The target was the DUF6985 domain-containing protein from Paenibacillus.

Target sequence (residues cited without a prefix): MNSPLLSELIDTYDFIVSNQEEIKNVILQELFEEYSGFQAKYCDDEDDEFMPDLTCVNDLKPLISLARVHILDVIKDGIAYIGFEFDCSWDEEHGFGVMLFKNEVVAMGGSDSSFLSWIANDHLNESSDSK

Starting antibody Fv (heavy chain H: and light chain L:, each numbered sequentially): VH: QVQLQESGPGLVKPSETLSLTCSVSGGSVSGKFLTWIRQPPGKGLEWVGYISRSENTYYNPSLKSRITISVAPSKNHFSLELTSMTAADTAVYYCARSWVAVPSDDVYWGQGTLVTVSS VL: DIVMTQSPVSLPVTPGEPASISCNSSQSLLHSDGNNRLDWYLQKPGQSPKLMIYLASKLAFGVPDRFSGSGSGTDFTLKISRVEAEDVGVYYCMQSLQLPHTFGPGTRVDIK

Backbone model:
Amino acid sequence: MNSPLLSELIDTYDFIVSNQEEIKNVILQELFEEYSGFQAKYCDDEDDEFMPDLTCVNDLKPLISLARVHILDVIKDGIAYIGFEFDCSWDEEHGFGVMLFKNEVVAMGGSDSSFLSWIANDHLNESSDSK
Amino acid sequence: QVQLQESGPGLVKPSETLSLTCSVSGGSVSGKFLTWIRQPPGKGLEWVGYISRSENTYYNPSLKSRITISVAPSKNHFSLELTSMTAADTAVYYCARSWVAVPSDDVYWGQGTLVTVSS
Amino acid sequence: DIVMTQSPVSLPVTPGEPASISCNSSQSLLHSDGNNRLDWYLQKPGQSPKLMIYLASKLAFGVPDRFSGSGSGTDFTLKISRVEAEDVGVYYCMQSLQLPHTFGPGTRVDIK
Repeated sequence: MNSPLLSELIDTYDFIVSNQEEIKNVILQELFEEYSGFQAKYCDDEDDEFMPDLTCVNDLKPLISLARVHILDVIKDGIAYIGFEFDCSWDEEHGFGVMLFKNEVVAMGGSDSSFLSWIANDHLNESSDSK
Repeated sequence: QVQLQESGPGLVKPSETLSLTCSVSGGSVSGKFLTWIRQPPGKGLEWVGYISRSENTYYNPSLKSRITISVAPSKNHFSLELTSMTAADTAVYYCARSWVAVPSDDVYWGQGTLVTVSS
Repeated sequence: DIVMTQSPVSLPVTPGEPASISCNSSQSLLHSDGNNRLDWYLQKPGQSPKLMIYLASKLAFGVPDRFSGSGSGTDFTLKISRVEAEDVGVYYCMQSLQLPHTFGPGTRVDIK
């Protein structure tokens, strides 16, 4: 079965709308915790204008801009996995993406982390030996 | 990129317990897959086990009764204990972190630490 | 356990020439999501392994496009279109379809 039920789509939409501030905070907080790793990956200079050193989570806001929200066809407990795709200052070509299940960050990386269903399926199965 | 560093004793006596710690910087251990791999000198790689993002443990059956993998999120560390060490356990031990169990372009390994089992 | 094999054991290469490494598994690595759970790692001398290719054909971050992966089921290939000196080391395939994850025995690539 490749299509979610209408009720699952409605429940997913209702979750996003009802929890959008928590979701935003979770994304920014996780990116803040991972930021120095992203800096080291993308930049040679810690004071690079595209990835400046940060003092707080809010310093991330000018660096990313939400571009698309993906509702995946992978369902857990009646709710679809959700991808958030951003334009970002450090990689205009590949962007920035986050996969979530409810308010749990599943994966973070380039923009395709926000829409590749195998990422969601891996989370759903919890191990490499699931089928 | 996220950086991982293994630490622990380089020498362990036969029958004793190995304890290794992996320190993570540039990222978090929370909500991640945290893996141990080893490589006997001059030989190939062996997956030892991992602790999943939900803290479930999965161990190589060849070592299962001797392995404990744990995570200390407050220290941003995770650990391997391997009991009843023998000469066959002499290897370079690597830690690794990834967002997903399989396969990911965001998997990073530590530099490795040699553990020698000798009397 | 899924047994992984690789050929050749050792591959001497001339810089600028192509190279090809084979990996075989004892059972199909095709997952129900349509992806083959096969990864390639390069271990350069004195270094830890680094991921080069995942899901049989996807290049990891920062890997040059002279590298490519192909194959399905039980037969997989890593190719380098033009070998450079920095490509020397031991190449390992790994299956991530089921636990325990298992590695091939390695293919050593050296400059002749």

All structures and binding effects described here were computed rather than measured, and may be mistaken.

## Trial 1: CDR-H3 and CDR-L1

The paired swap H:Val102Gln/L:His31Pro was strongly disfavored by the calculation. In the starting design, which served as the first baseline, H:Val102 had grazed Trp118 and Asp122 on a target helix, and L:His31 had only brushed Asn125. The variant could not be placed reliably on the target, so its contacts were unknown. A longer polar side chain may have fitted poorly beside Trp118, or proline may have distorted CDR-L1, but the two effects could not be separated. Neither swap was kept.

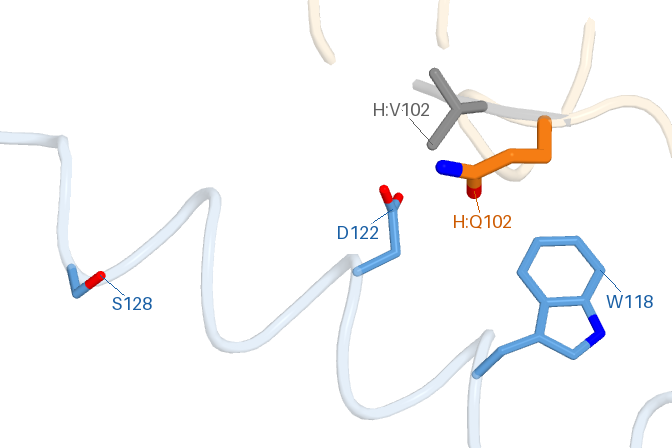
H:Val102Gln is shown with target Trp118, Asp122 and Ser128, with the old side chain in gray, the new one in orange and target residues in blue. In every panel, a dashed line is a polar contact in that particular model; the text goes by what most predictions agree on, which may be fewer bonds.

## Trial 2: CDR-L1

L:Arg37Pro was predicted to be damaging. The arginine had made only marginal contact with Asp122, and the proline variant yielded no dependable model of the complex. So faint a contact did not readily explain the loss. Proline lacks a backbone NH and restricts the chain, so a change in loop shape was one plausible cause, and removal of a positive charge near an acidic residue was another. The baseline was unchanged.

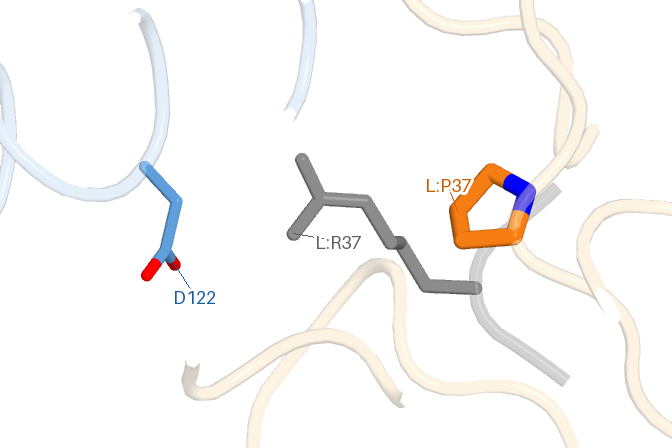
L:Arg37Pro is shown with target Asp122.

## Trial 3: CDR-H3 and CDR-L3

With H:Trp99Tyr/L:Leu97Ile, the antibody was predicted to bind more tightly. H:Trp99 had lain against helical Glu30 and Glu34 and the strand from Val105 to Met108. The smaller tyrosine covered less of this surface, but stayed against Glu30, Ala107 and Met108 and added a hydrogen bond to Glu30. An aromatic ring with a polar tip appeared to suit a site where nonpolar side chains adjoined a carboxylate.

Neither leucine nor isoleucine at L:97 made a persistent target contact at this stage. The contacts thus pointed toward the tyrosine, although its contribution was not isolated. Both swaps entered the baseline.

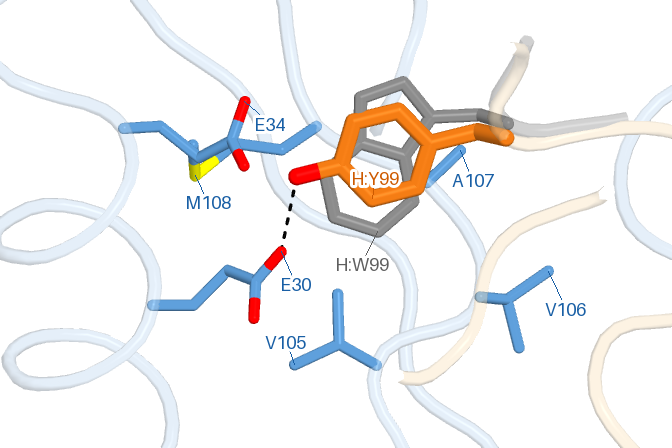
H:Trp99Tyr is shown with target Glu30, Glu34 and Val105 to Met108.

## Trial 4: CDR-H2

The calculation favored H:Arg53His. Whereas the arginine had simply rested against His123, the histidine hydrogen-bonded to Glu104 and to both the side chain and backbone of His123, while fitting against His123 and Glu126. Its compact ring, able to donate and accept hydrogen bonds, probably matched this polar site better than a long, flexible cation did.

Elsewhere, H:Tyr50 gained a hydrogen bond to the Glu126 backbone, and H:Gln1 gained a backbone hydrogen bond to Ser36 and contact with Ala40. The backbone bond between H:Gly26 and Gly37 was lost, as was contact between H:Ser104 and Trp118. These distant changes suggested a small shift of the whole antibody. The swap was carried forward.

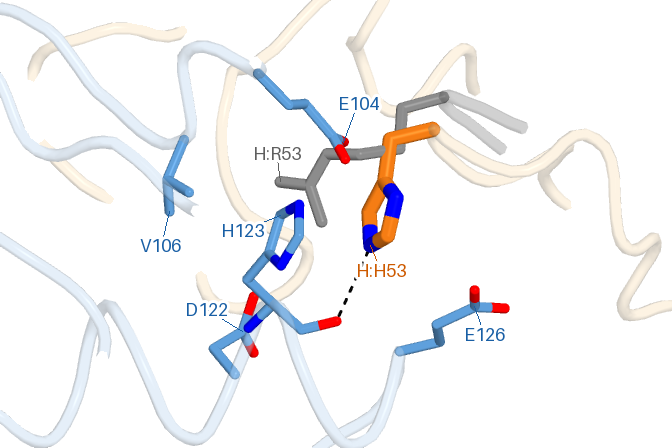
H:Arg53His is shown with target Glu104, Val106, Asp122, His123 and Glu126.

## Trial 5: CDR-H3

H:Asp105Gln was predicted to be tolerated, with no clear gain. The aspartate's backbone-mediated hydrogen bond to Lys41 gave way to a hydrogen bond from the neutral glutamine to Ser113. H:Tyr99 also lost its packing against Glu30, and L:Leu99 its contact with Ser127. The even outcome suggested that a negative charge was not essential at H:105. The baseline retained aspartate.

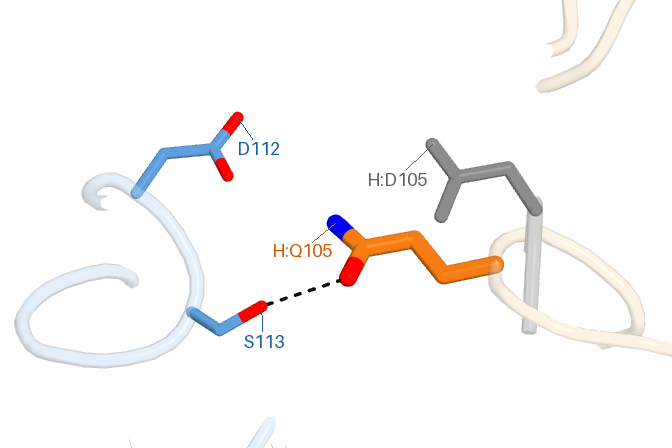
H:Asp105Gln is shown with target Asp112 and Ser113.

## Trial 6: CDR-H3

H:Tyr99Arg made the antibody far less likely to bind, by the model. Arginine formed salt bridges with Glu30 and Glu34 and still touched Ala107, but gave up the tyrosine's packing against Glu30 and Met108. The hydrogen bond from H:His53 to Glu104 also disappeared.

Both aromatic residues tried at H:99 had reached Met108, so nonpolar coverage of the strand probably mattered more than added charge pairing. Moreover, H:Lys32 already paired with both glutamates and H:Arg97 with Glu34, so another cation may have crowded the site. Tyrosine stayed in the baseline.

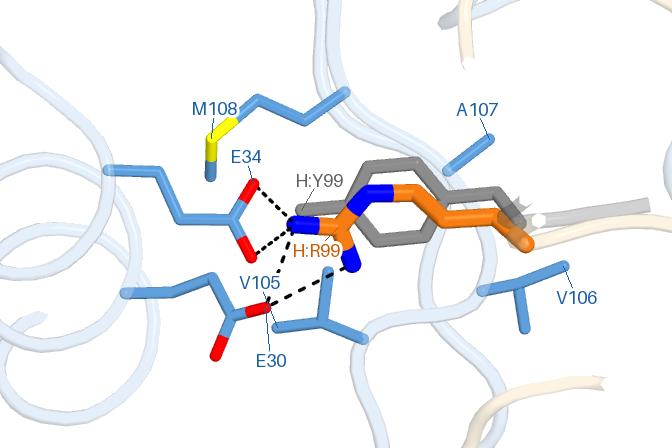
H:Tyr99Arg is shown with target Glu30, Glu34 and Val105 to Met108.

## Trial 7: CDR-L1

After L:His31Asn, predicted binding was about the same. In this baseline the histidine skimmed Ser128 and Asp129 in the target's C-terminal loop, and the asparagine settled more closely against Asp129. Either polar side chain seemed acceptable there, and the closer contact brought no evident benefit. The swap was not adopted.

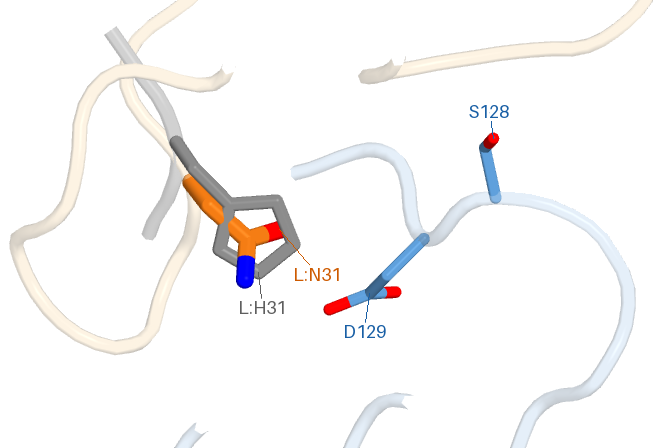
L:His31Asn is shown with target Ser128 and Asp129.

## Trial 8: CDR-L2

The calculation neither favored nor disfavored L:Leu55Tyr. Both leucine and tyrosine lay against Trp118, and the hydroxyl found no target partner. The tryptophan apparently accepted either an aliphatic or an aromatic neighbor, without rewarding the extra size. Leucine was retained.

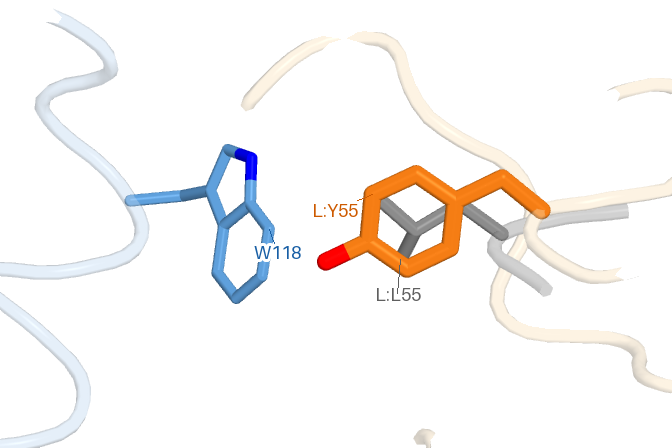
L:Leu55Tyr is shown with target Trp118.

## Trial 9: CDR-H1

H:Ser28Val left the antibody about as likely to bind, by the model. The hydrogen bond to Glu34 survived, as expected for a bond made through the antibody backbone. Valine added contact with Glu33, while the bond between H:Asp105 and Lys41 was lost. These changes may have offset each other, or both may have been minor. The baseline kept serine.

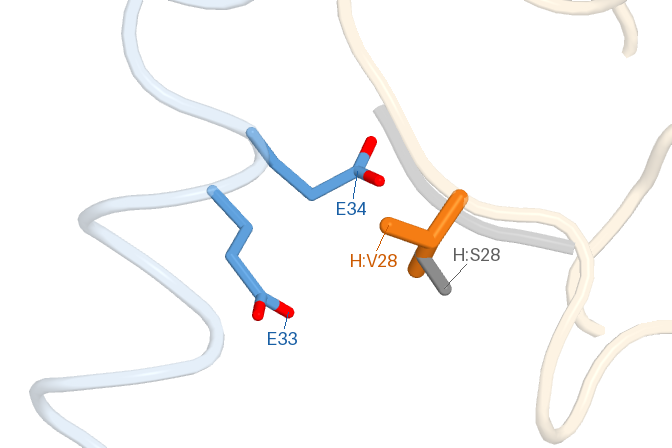
H:Ser28Val is shown with target Glu33 and Glu34.

## Trial 10: CDR-H1 and CDR-L3

The H:Phe33Arg/L:Leu99Phe variant was predicted to bind more weakly. H:Phe33 had been seated against Glu126, whereas arginine scarcely reached that residue despite its complementary charge. At L:99, phenylalanine preserved the leucine's contact with Ser127.

H:His53 lost its hydrogen bonds to Glu104 and the His123 backbone, and H:Tyr58 no longer lay against Glu126. New contacts of H:Val100 with Val106 and His123, and a salt bridge between H:Asp105 and Lys41, did not compensate. Loosening around Glu126 was a plausible cause, but neither swap was tested alone. Both were discarded.

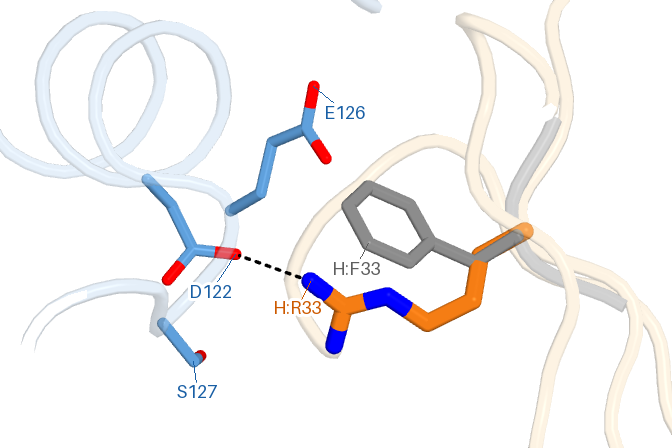
H:Phe33Arg is shown with target Asp122, Glu126 and Ser127.

## Trial 11: CDR-H2

H:His53Arg/H:Asn56Thr was disfavored by the calculation. The restored arginine formed salt bridges with Asp122 and Glu126, bonded to the Val106 backbone and remained against His123, but lacked the histidine's hydrogen bonds to Glu104 and His123. The shorter threonine lost the hydrogen bond from H:Asn56 to Glu126 and found no lasting replacement.

The more distant changes of trial 4 were also reversed, including the bond from H:Tyr50 to the Glu126 backbone. The outcome agreed with the earlier preference for histidine, although the threonine's share remained unknown. The baseline stood.

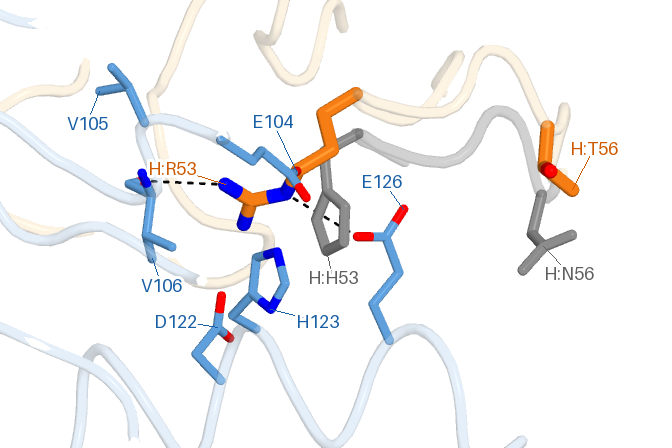
H:His53Arg/H:Asn56Thr is shown with target Glu104 to Val106, Asp122, His123 and Glu126.

## Trial 12: CDR-L3

L:Ile97Thr was predicted to be tolerated but not advantageous. By this stage L:Ile97 made a backbone-to-backbone hydrogen bond with Asp129, and with threonine the partner became Ser130. H:Tyr50 moved from the Glu126 backbone to Ser128, and H:Tyr58 picked up the Glu126 backbone. The bonds from H:Ser52 to Glu126 and from H:His53 to Glu104 were lost.

The target loop seemed able to rearrange and exchange partners at little cost. The result also suggested that losing the Glu104 bond was not by itself enough to explain the declines in other trials. Isoleucine was kept.

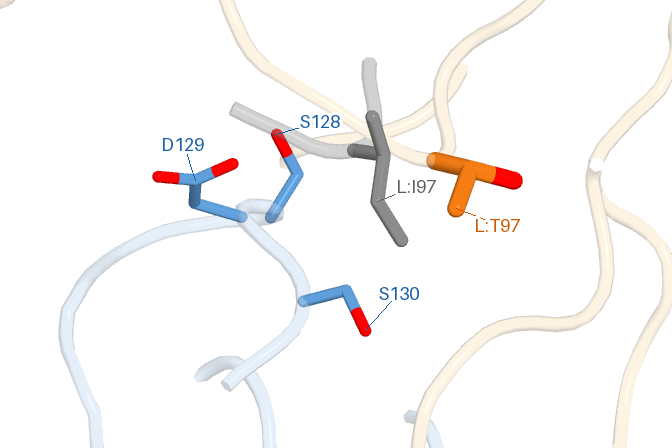
L:Ile97Thr is shown with target Ser128, Asp129 and Ser130.

## Trial 13: CDR-L1

The conservative swap L:Arg37Lys was predicted to be advantageous. Arginine had only grazed Ser128 in this baseline, while lysine packed against it, with no changes noted elsewhere. The slimmer side chain may have fitted the target loop more easily, while preserving the charge and backbone freedom that proline had removed in trial 2. This modest contact change offered only a partial explanation. Lysine joined the baseline.

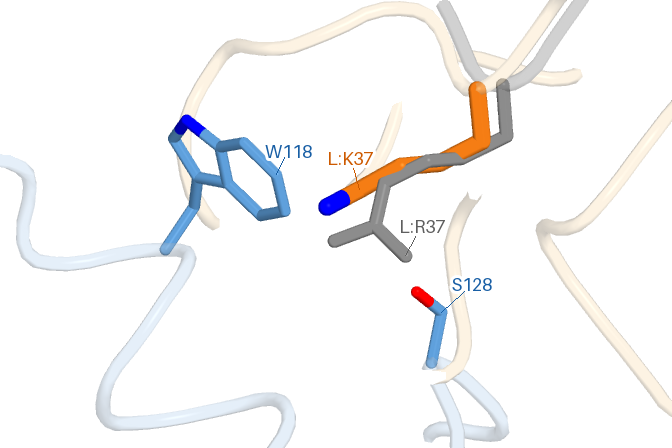
L:Arg37Lys is shown with target Trp118 and Ser128.

## Trial 14: CDR-H1 and CDR-H2

With H:Lys32Arg/H:Tyr50Asn, the antibody was predicted to bind much more weakly. Arginine at H:32 maintained the salt bridges with Glu30 and Glu34, but the small asparagine at H:50 lost the tyrosine's hydrogen bond to the Glu126 backbone and had no stable target contact.

Also lost were the bonds from H:His53 to Glu104 and from H:Val102 to Asp122, and the packing of H:Tyr99 against Glu30. Contacts gained by H:Tyr99 with Val106, H:Ala101 with Ser127 and L:Tyr54 with Trp118 did not make up the difference. Removal of the H:50 ring seemed the likelier cause, though the bulkier arginine could not be excluded. Neither swap was retained.

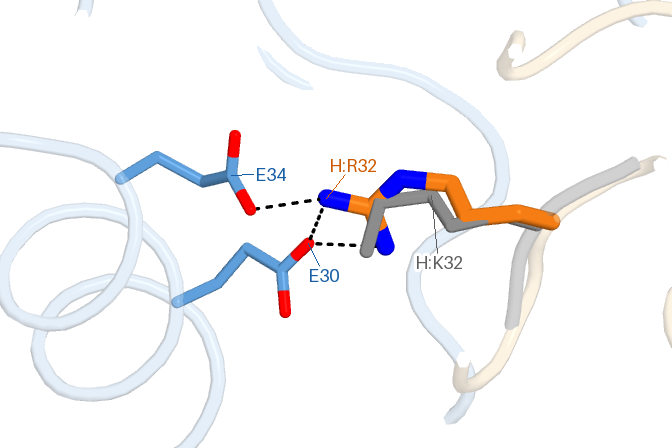
H:Lys32Arg is shown with target Glu30 and Glu34.

## Final design and target preferences

The best design overall was the baseline from trial 13, carrying H:Arg53His/H:Trp99Tyr/L:Arg37Lys/L:Leu97Ile. The calculation strongly favored it over the starting antibody, and its interface was modelled with confidence.

Final sequence: VH: QVQLQESGPGLVKPSETLSLTCSVSGGSVSGKFLTWIRQPPGKGLEWVGYISHSENTYYNPSLKSRITISVAPSKNHFSLELTSMTAADTAVYYCARSYVAVPSDDVYWGQGTLVTVSS VL: DIVMTQSPVSLPVTPGEPASISCNSSQSLLHSDGNNKLDWYLQKPGQSPKLMIYLASKLAFGVPDRFSGSGSGTDFTLKISRVEAEDVGVYYCMQSIQLPHTFGPGTRVDIK

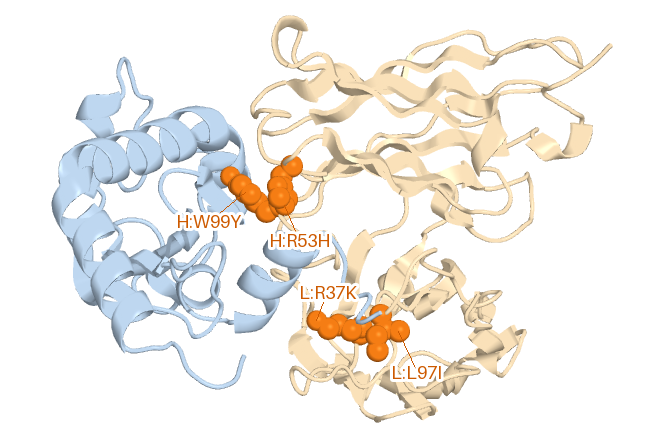
The final complex is shown with the target in pale blue, the antibody in pale orange and side chains that differ from the start as orange spheres.

At the acidic helix bearing Glu30 and Glu34, the predictions favored designs with cations at H:32 and H:97 and an aromatic residue at H:99, where tyrosine bonded to Glu30 while covering Ala107 and Met108. Beside Glu104 and His123 they favored histidine at H:53. Glu126 was enclosed by H:Phe33 and by hydrogen-bonding side chains at H:Tyr50, H:Ser52, H:Ser54, H:Asn56 and H:Tyr58, an arrangement that appeared worth preserving, although these residues were not varied singly.

Nonpolar side chains at H:100 and L:55 covered Trp118, the backbone of H:Ala101 and H:Val102 held Asp122, and L:Phe61 lay against Lys41 and Tyr42. Lysine was preferred at L:37, next to Ser128. Positions H:28, H:105, L:31, L:55 and L:97 each tolerated an alternative without predicted gain.

The predictions argued against proline in CDR-L1, most directly at L:37, and against variants that thinned the contacts around Glu126. They also disfavored arginine in place of the rings at H:53 and H:99: although this surface was acidic, close fit and well-placed hydrogen bonds appeared to matter more than additional salt bridges.